The target is an HTH LytTR-type domain-containing protein from Lactobacillales, or possibly one domain of it. The site lies toward its C-terminal end and takes in short strands, a helix and the tail of the chain.

Target sequence: MVRCRFEMDPQFSVAEPEVIVRADSKNIDIQDLIAYTEQYQNQLSSAKILPVKTNDQLIMLKAEAIILADIQQSTLLIYTVDGIFATSETLVHFAKRVDNINFIQISKHAYINLDHLLSLSDSFSGNMTATLSQNMKTDVSRKYVKSLMQHLGIK

The binder is a 94-residue minibinder that meets this site with two helices.

Starting sequence: MSALEEVAAEYERLEREAKRELKRYMEEITALLAYLMYLEAEYRRTGDEAVRREAERVHLAISALLNSIIRRSKYYRRELARLREEMRRLRRAQ

Structure prediction before any mutation:
């Protein structure tokens, strides 16, 4: 029987809680429990509907449809499978609302959805470039490469 | 050994393989990025075109490796998910 309890710890925000599984060994049942917990977070975030205020319209976005969010001169451009939307929300505030482990920062001005990442290229003449769904492209700062690779790994 | 135990063993084996392979890629990328930093600093200092050409070769190697990581990560995630679903199916049949 799995016992669950809550412990308040100010070090962890409600957006980034820690789950610790204690058992005498890490057998397949414990591995499945850990995987289920990780899948739960991703599944909830992917199903999320996000209202976004554009000029005079409120657009309802599915989190899974978001490909890239890019801030340009105080305007946040949200690239989705359904179109591109402009809003005045900050990049940080928007990323917090998305609240998805696969929606990660790859430069000072951009977040991408890893579910839409197709390839990375690196060149001497420019920054590393991510190619995303619908052939969308954005620069990846080398500062963020380690974090990107960690998010692609198996935990 | 039951069918459930066989699938569970395969899951554990694949998970270990995935972690080992992706760790190796991370180490390789880290080394190439460090080497690239050295080459870029040397090119800034000297303007040596041979150094520039070596840096270009390193950029291509990094690109190829990153794309391999993306492909292998997607492969492992798909296969581990398949084995998890099979384990769930076998448990429901009990």

All structures and outcomes here are computed rather than measured, with each mutation's effect inferred from a predicted interface. Each design is made from the best design so far, and its mutations carry forward only if they improve on it.

Problem: In the binder's second helix, His59 hydrogen-bonds to target Asp122 and rests against Ser123 and Phe124. Is H59E predicted to be a favourable change for binding?

Solution: No, unfavourable, and the starting design stays. No reliable binding geometry emerges, but glutamate would plausibly be repelled by the negative charge of Asp122.

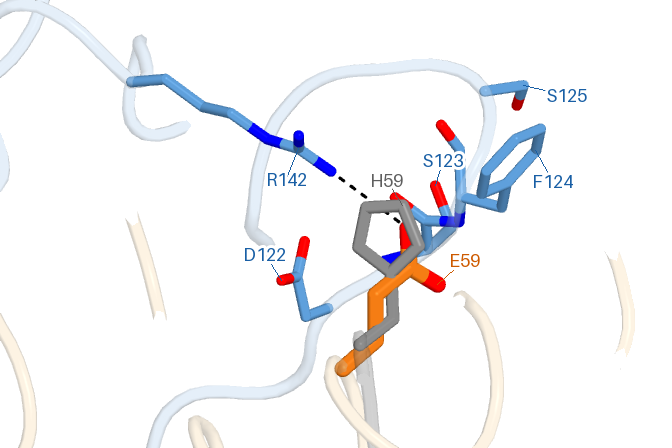
H59E is shown with the old side chain in gray, the new one in orange, and target residues including Asp122, Ser123 and Phe124 in blue. Only one of the repeated predictions is pictured each time, with dashes for its possible hydrogen bonds; the text counts only contacts that most of the models share.

Problem: Binder Ile62, in the second helix, only grazes target Asp122 and Met128. Would the I62N variant be expected to bind less well than the starting design?

Solution: No, it is predicted to bind better, and I62N carries forward. Asn62 hydrogen-bonds to Asp122, while binder Asn67 gains contact with target Ser119. An amide probably suits the neighbouring carboxylate better than a hydrocarbon does.

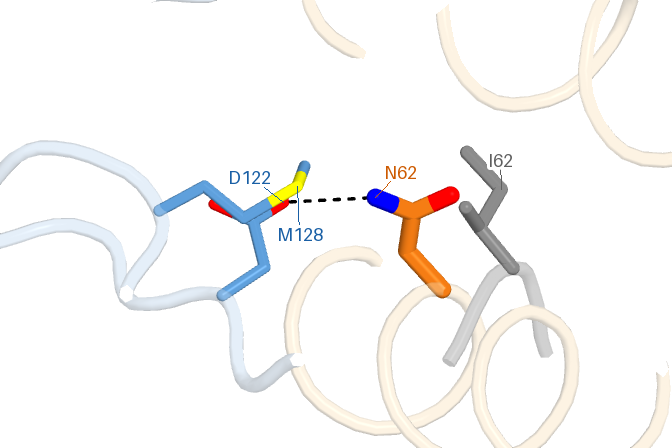
I62N is shown beside target Asp122 and Met128.

Problem: In the second helix, binder Asn67 touches target Ser119 and hydrogen-bonds to the Leu120 backbone. Binder Arg77 bonds to the backbone of target His151 and Gly153 and lies against Leu152. Is predicted binding impaired by N67W/R77Y?

Solution: Yes, severely, and the binder cannot be placed with confidence. Both aromatic replacements may disrupt backbone hydrogen bonds, though their effects cannot be separated.

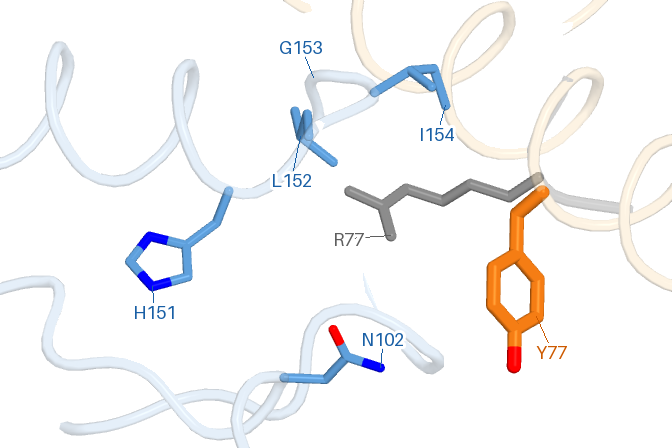
R77Y is laid onto the earlier design's pose, near target His151, Leu152 and Gly153.

Problem: Binder Ser73 touches target Leu152 and hydrogen-bonds to its backbone, one helical turn from where Arg77 holds the same stretch. Is S73R/R77E a favourable change for modelled binding?

Solution: No, it is highly unfavourable, leaving the pose uncertain. Arginine may be too large for the serine's place, and glutamate cannot donate hydrogen bonds to backbone carbonyls. Either or both could be responsible.

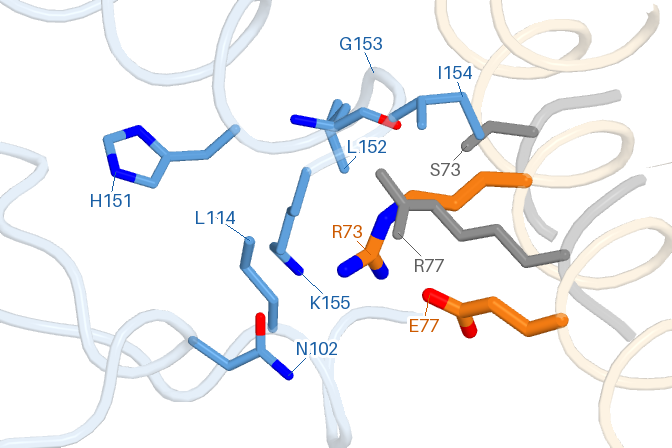
S73R/R77E is shown with the target segment from His151 to Lys155.

Problem: H59W puts tryptophan in place of the binder histidine that meets target Asp122, Ser123 and Phe124. Would this variant be expected to bind less well than the best design so far?

Solution: Yes, far less well, with no dependable pose predicted. Tryptophan can donate a hydrogen bond, but its larger ring system probably cannot present that donor to Asp122 as histidine does.

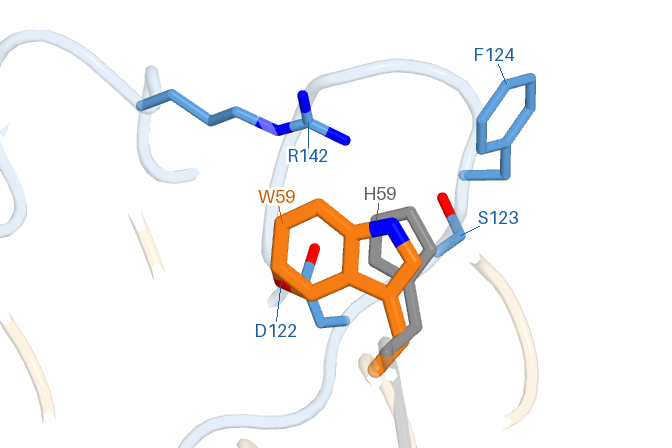
H59W is shown with target Asp122, Ser123, Phe124 and Arg142.

Problem: Binder His59 bonds to target Asp122, and binder Arg77 to the backbone of target His151 and Gly153. Is computed binding impaired by H59F/R77G?

Solution: Yes, greatly, and no clear arrangement of the complex results. Phenylalanine keeps a ring but has no polar atoms, while glycine removes the side chain and tends to loosen helices. The design may thus lose a hold at both ends of the site.

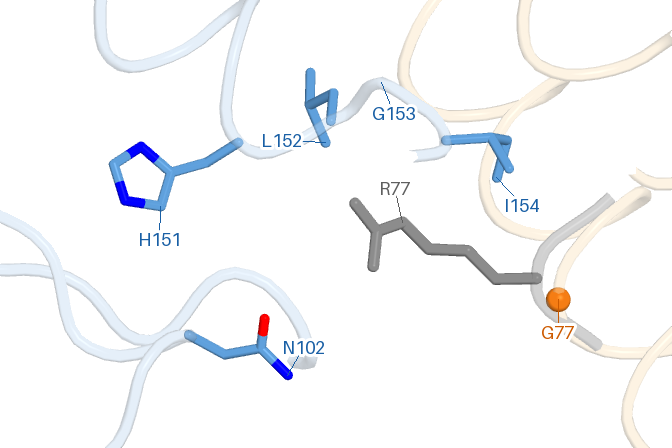
R77G is overlaid on the earlier design's pose beside target His151 through Ile154.

Problem: R77V changes only the binder arginine that reaches target His151, Leu152 and Gly153. Do the predictions count it as favourable for binding?

Solution: No, unfavourable. Val77 merely brushes target Ile154. Binder Leu33 gains contact with target Val145, but binder Lys19 and Asn67 lose their contacts with target Ile154 and Ser119, respectively. The likely cost is the arginine's hydrogen bonding, which a short nonpolar side chain cannot replace.

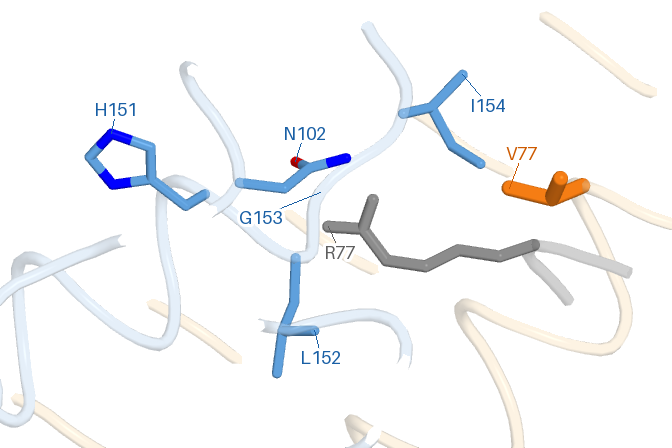
R77V is shown near target His151, Leu152, Gly153 and Ile154.

Problem: Binder Lys74, in the second helix, hydrogen-bonds to the backbone of Leu117 in a target loop. Would the K74I variant be predicted to bind less well than the best design so far?

Solution: Yes, much less well, and its placement is unresolved. Isoleucine lacks both the reach and the amino group of lysine, which suggests that this backbone bond matters.

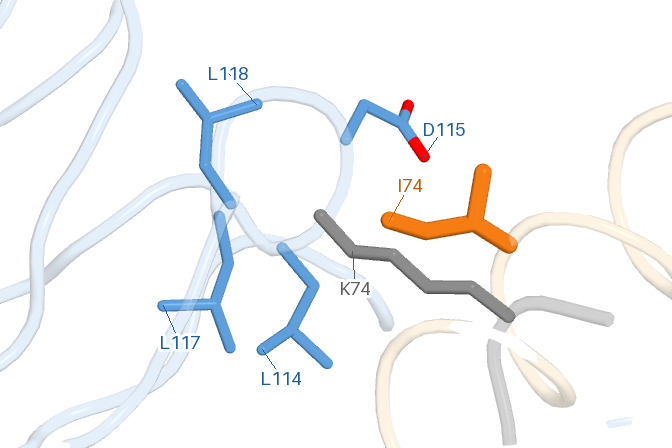
K74I is shown with target Leu114, Asp115, Leu117 and Leu118.

Problem: Glu40 in the binder's first helix forms a salt bridge with target Arg142, and Leu80 in its second helix leans on target Ile154. Is modelled binding impaired by E40K/L80V?

Solution: Yes, badly, with no trustworthy pose to inspect. Lysine would set a positive charge against Arg142, and valine may fall short of Ile154. This design does not show which matters more.

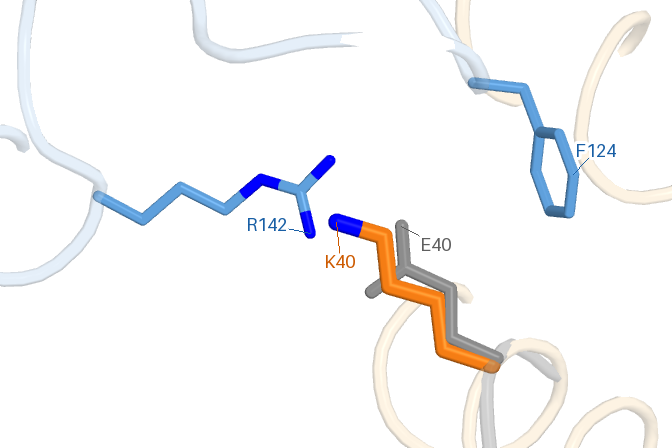
E40K is laid onto the earlier design's pose, with target Phe124 and Arg142.

Problem: In the first helix, binder Glu15 makes only glancing contact with target Ile154 and Lys155, while binder Lys19 lies against Ile154. Is E15F/K19F expected to favour binding?

Solution: No, it is predicted to be unfavourable. Phe15 settles against Ile154, but Phe19 finds no lasting partner. The binder shifts, and its Arg77 loses the bond to the target Gly153 backbone. These losses may outweigh the new packing.

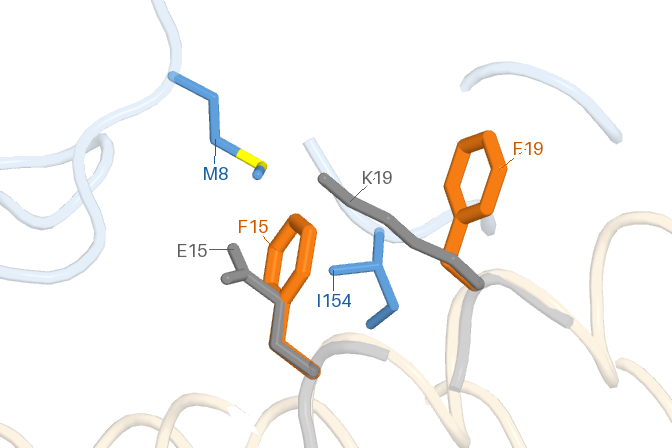
E15F/K19F is shown with target Met8 and Ile154, with the old binder laid onto the new pose.

Problem: H59Q places an amide where binder His59 bonds to target Asp122 and touches Ser123 and Phe124. Would this variant be expected to bind less well than the best design so far?

Solution: Yes, less well in the prediction. Gln59 touches Asp122 and Ser123 and bonds to the Ser123 backbone, but lacks the Asp122 hydrogen bond and the Phe124 contact. Polarity alone appears insufficient at this position.

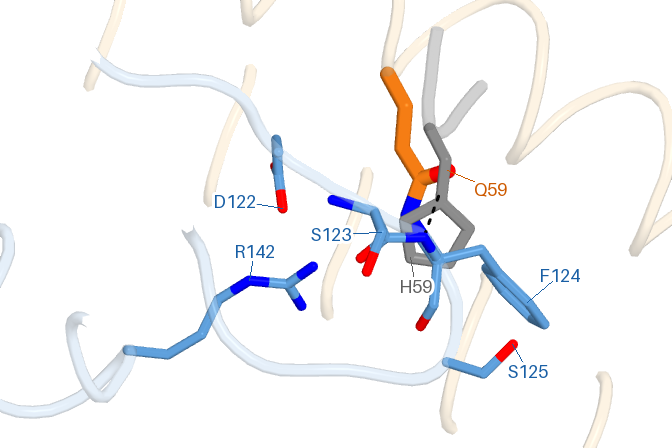
H59Q is shown beside target Asp122, Ser123 and Phe124.

Problem: Binder Ser63, in the second helix, hydrogen-bonds to the backbone of Asp122 on a target strand. Is S63M a favourable change for predicted binding?

Solution: No, it is strongly unfavourable, and no convincing pose is found. Methionine gives up the hydrogen bond, and its long, flexible chain presumably does not fit well enough to compensate.

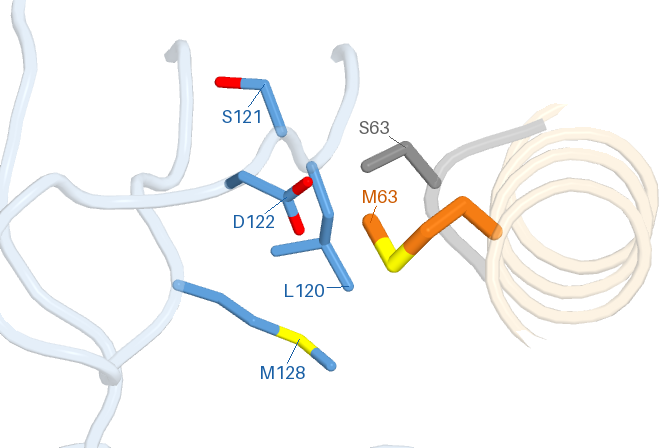
S63M is shown with target Leu120, Ser121, Asp122 and Met128.

Problem: Binder Ser73 sits against target Leu152 and bonds to its backbone. Would the S73N variant be predicted to bind less well than the best design so far?

Solution: Yes, less well, and its position on the target is uncertain. Asparagine can also form hydrogen bonds, so the small size or precise geometry of serine may be what counts.

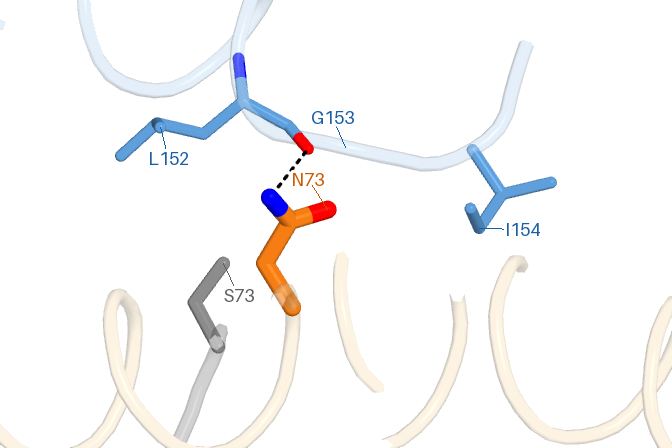
S73N is shown near target Leu152, Gly153 and Ile154.

Problem: Binder Glu15 skims target Ile154 and Lys155, and binder Ser63 bonds to the target Asp122 backbone. Is computed binding impaired by E15F/S63I?

Solution: Not at all; it is predicted to be enhanced, and both mutations carry forward. Phe15 meets Ile154, while Ile63 nestles against target Leu120, Ser121, Asp122 and Met128. The pose shifts, bringing binder Ile29, Leu33 and Leu60 against target Met149, Arg142 and Asp122, respectively. Binder Tyr43, Arg52 and Ala55 let go of target Phe124.

Compact, branched isoleucine may fit this partly hydrophobic patch in a way that methionine does not. Neither mutation is tested alone, however, so the gain belongs to the pair.

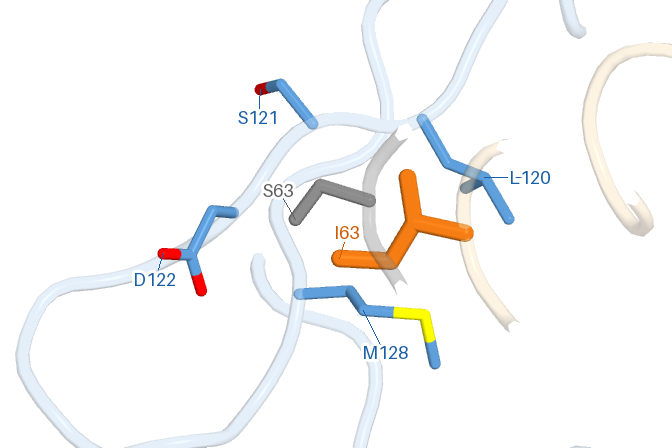
S63I is shown with target Leu120, Ser121, Asp122 and Met128.

Problem: Binder Tyr11, early in the first helix, rests on target Pro10. Is Y11F, which removes only a hydroxyl group, predicted to be favourable for binding?

Solution: No, it is very unfavourable. Phe11 keeps no consistent contact with the target, and binder Leu33 parts from target Arg142. These small changes do not readily explain so large a loss.

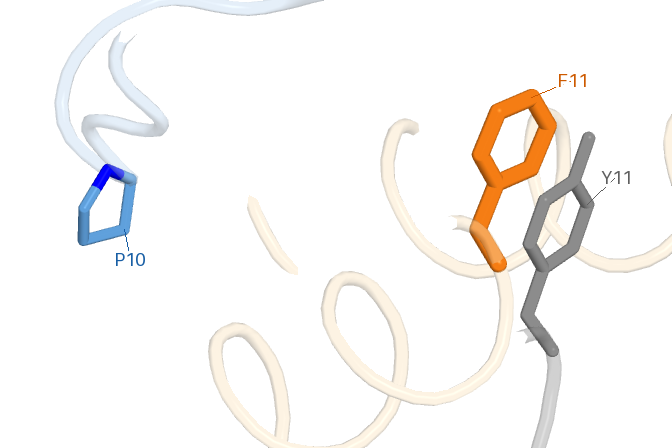
Y11F is shown with target Pro10.

Problem: In the first helix, binder Ala18 sits against target Ile154, which binder Lys19 now scarcely reaches. Would the A18L/K19Y variant be expected to bind less well than the best design so far?

Solution: Yes, far less well, and the prediction settles on no firm pose. Larger side chains may crowd the target's tail, though the loss cannot be assigned to either mutation.

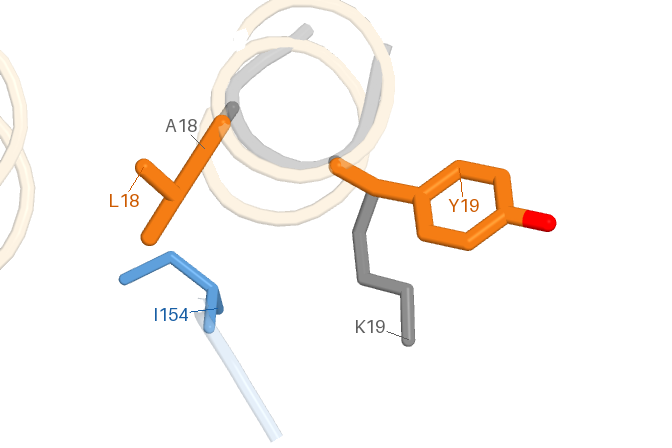
A18L/K19Y is overlaid on the earlier design's pose beside target Ile154.

Problem: Binder Ile69, in the second helix, contacts Leu152 in the target's helix. Is modelled binding impaired by I69Y?

Solution: Not at all; the prediction improves, and I69Y carries forward. Tyr69 lies against target Met149 and Leu152 and hydrogen-bonds to the Met149 backbone. Binder Arg77 also gains packing and a backbone bond with Leu152. Tyrosine probably suits this spot because its ring covers nonpolar side chains while its hydroxyl reaches the main chain.

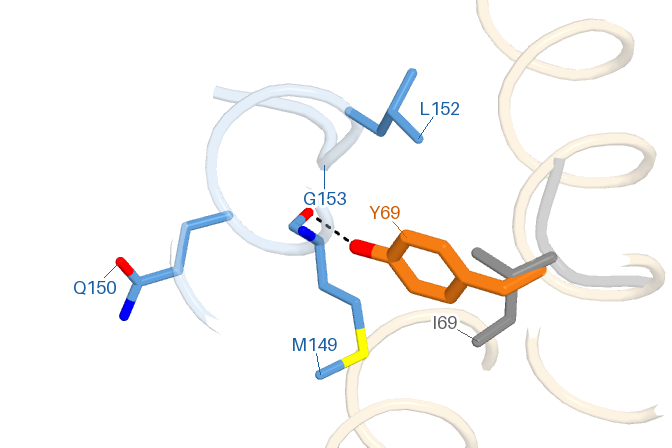
I69Y is shown with target Met149, Gln150, Leu152 and Gly153.

Problem: Binder Tyr76, in the second helix, presses against target Ile154. Is Y76F a favourable change for predicted binding?

Solution: It is neutral, neither favourable nor harmful, and is not kept. Phe76 retains the Ile154 contact, although binder Ala18 loses its own. The ring seems to do the work here, with little need for the hydroxyl.

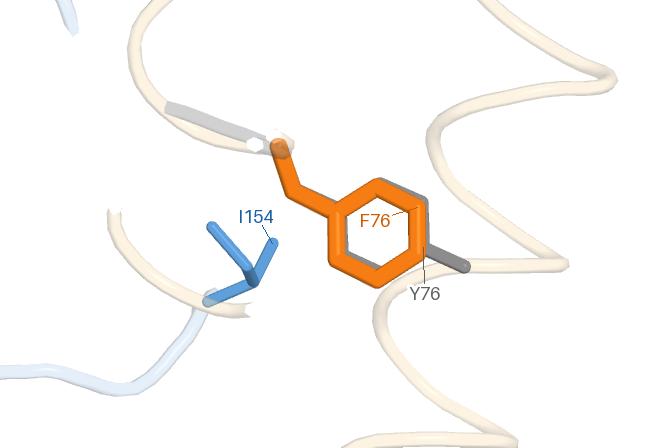
Y76F is shown beside target Ile154, with the old binder laid onto the new pose.

The best design overall carries E15F/I62N/S63I/I69Y. It is predicted to bind far better than the starting design, and its interface is modelled with confidence.

Final sequence: MSALEEVAAEYERLFREAKRELKRYMEEITALLAYLMYLEAEYRRTGDEAVRREAERVHLANIALLNSYIRRSKYYRRELARLREEMRRLRRAQ

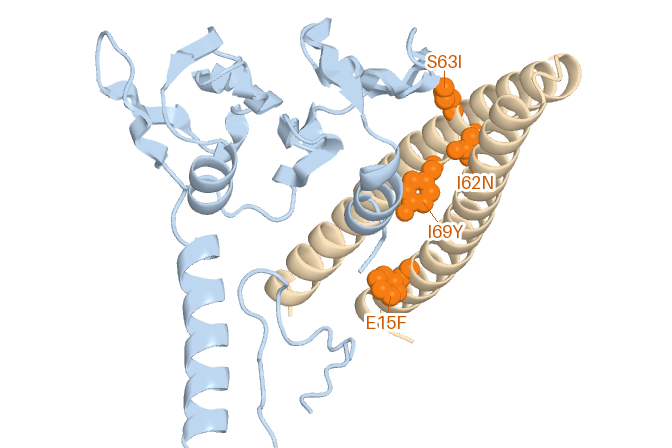
The whole final complex is shown with the target in pale blue, the binder in pale orange and the side chains that differ from the start as orange spheres.

Against this target, the predictions favour a binder that hydrogen-bonds to exposed backbone. Binder Asn67 and Lys74 reach target Leu120 and Leu117, respectively, while a small Ser73 and a long Arg77 hold the target stretch from His151 to Gly153. Beside target Asp122, histidine at binder position 59 outperforms every alternative tried. Asparagine is preferred to isoleucine at 62, although its bond to Asp122 is not among the final contacts.

The predictions also favour closely fitted nonpolar packing. Binder Ile63, Leu66 and Ile70 cover the patch around target Leu120, and binder Tyr69 combines packing with a backbone bond at target Met149. Binder Phe15, Ala18, Lys19, Leu22, Tyr76 and Leu80 surround target Ile154, with either tyrosine or phenylalanine serving at 76. Binder Glu40 supplies a complementary charge for target Arg142.

The binder changes to avoid, by these predictions, are nonpolar replacements for Lys74 or Arg77, larger residues at 73, methionine at 63, and replacing His59 or Tyr11. Charge reversal at 40 and added bulk at 18, 19 or 67 also look risky, though that evidence comes only from paired mutations.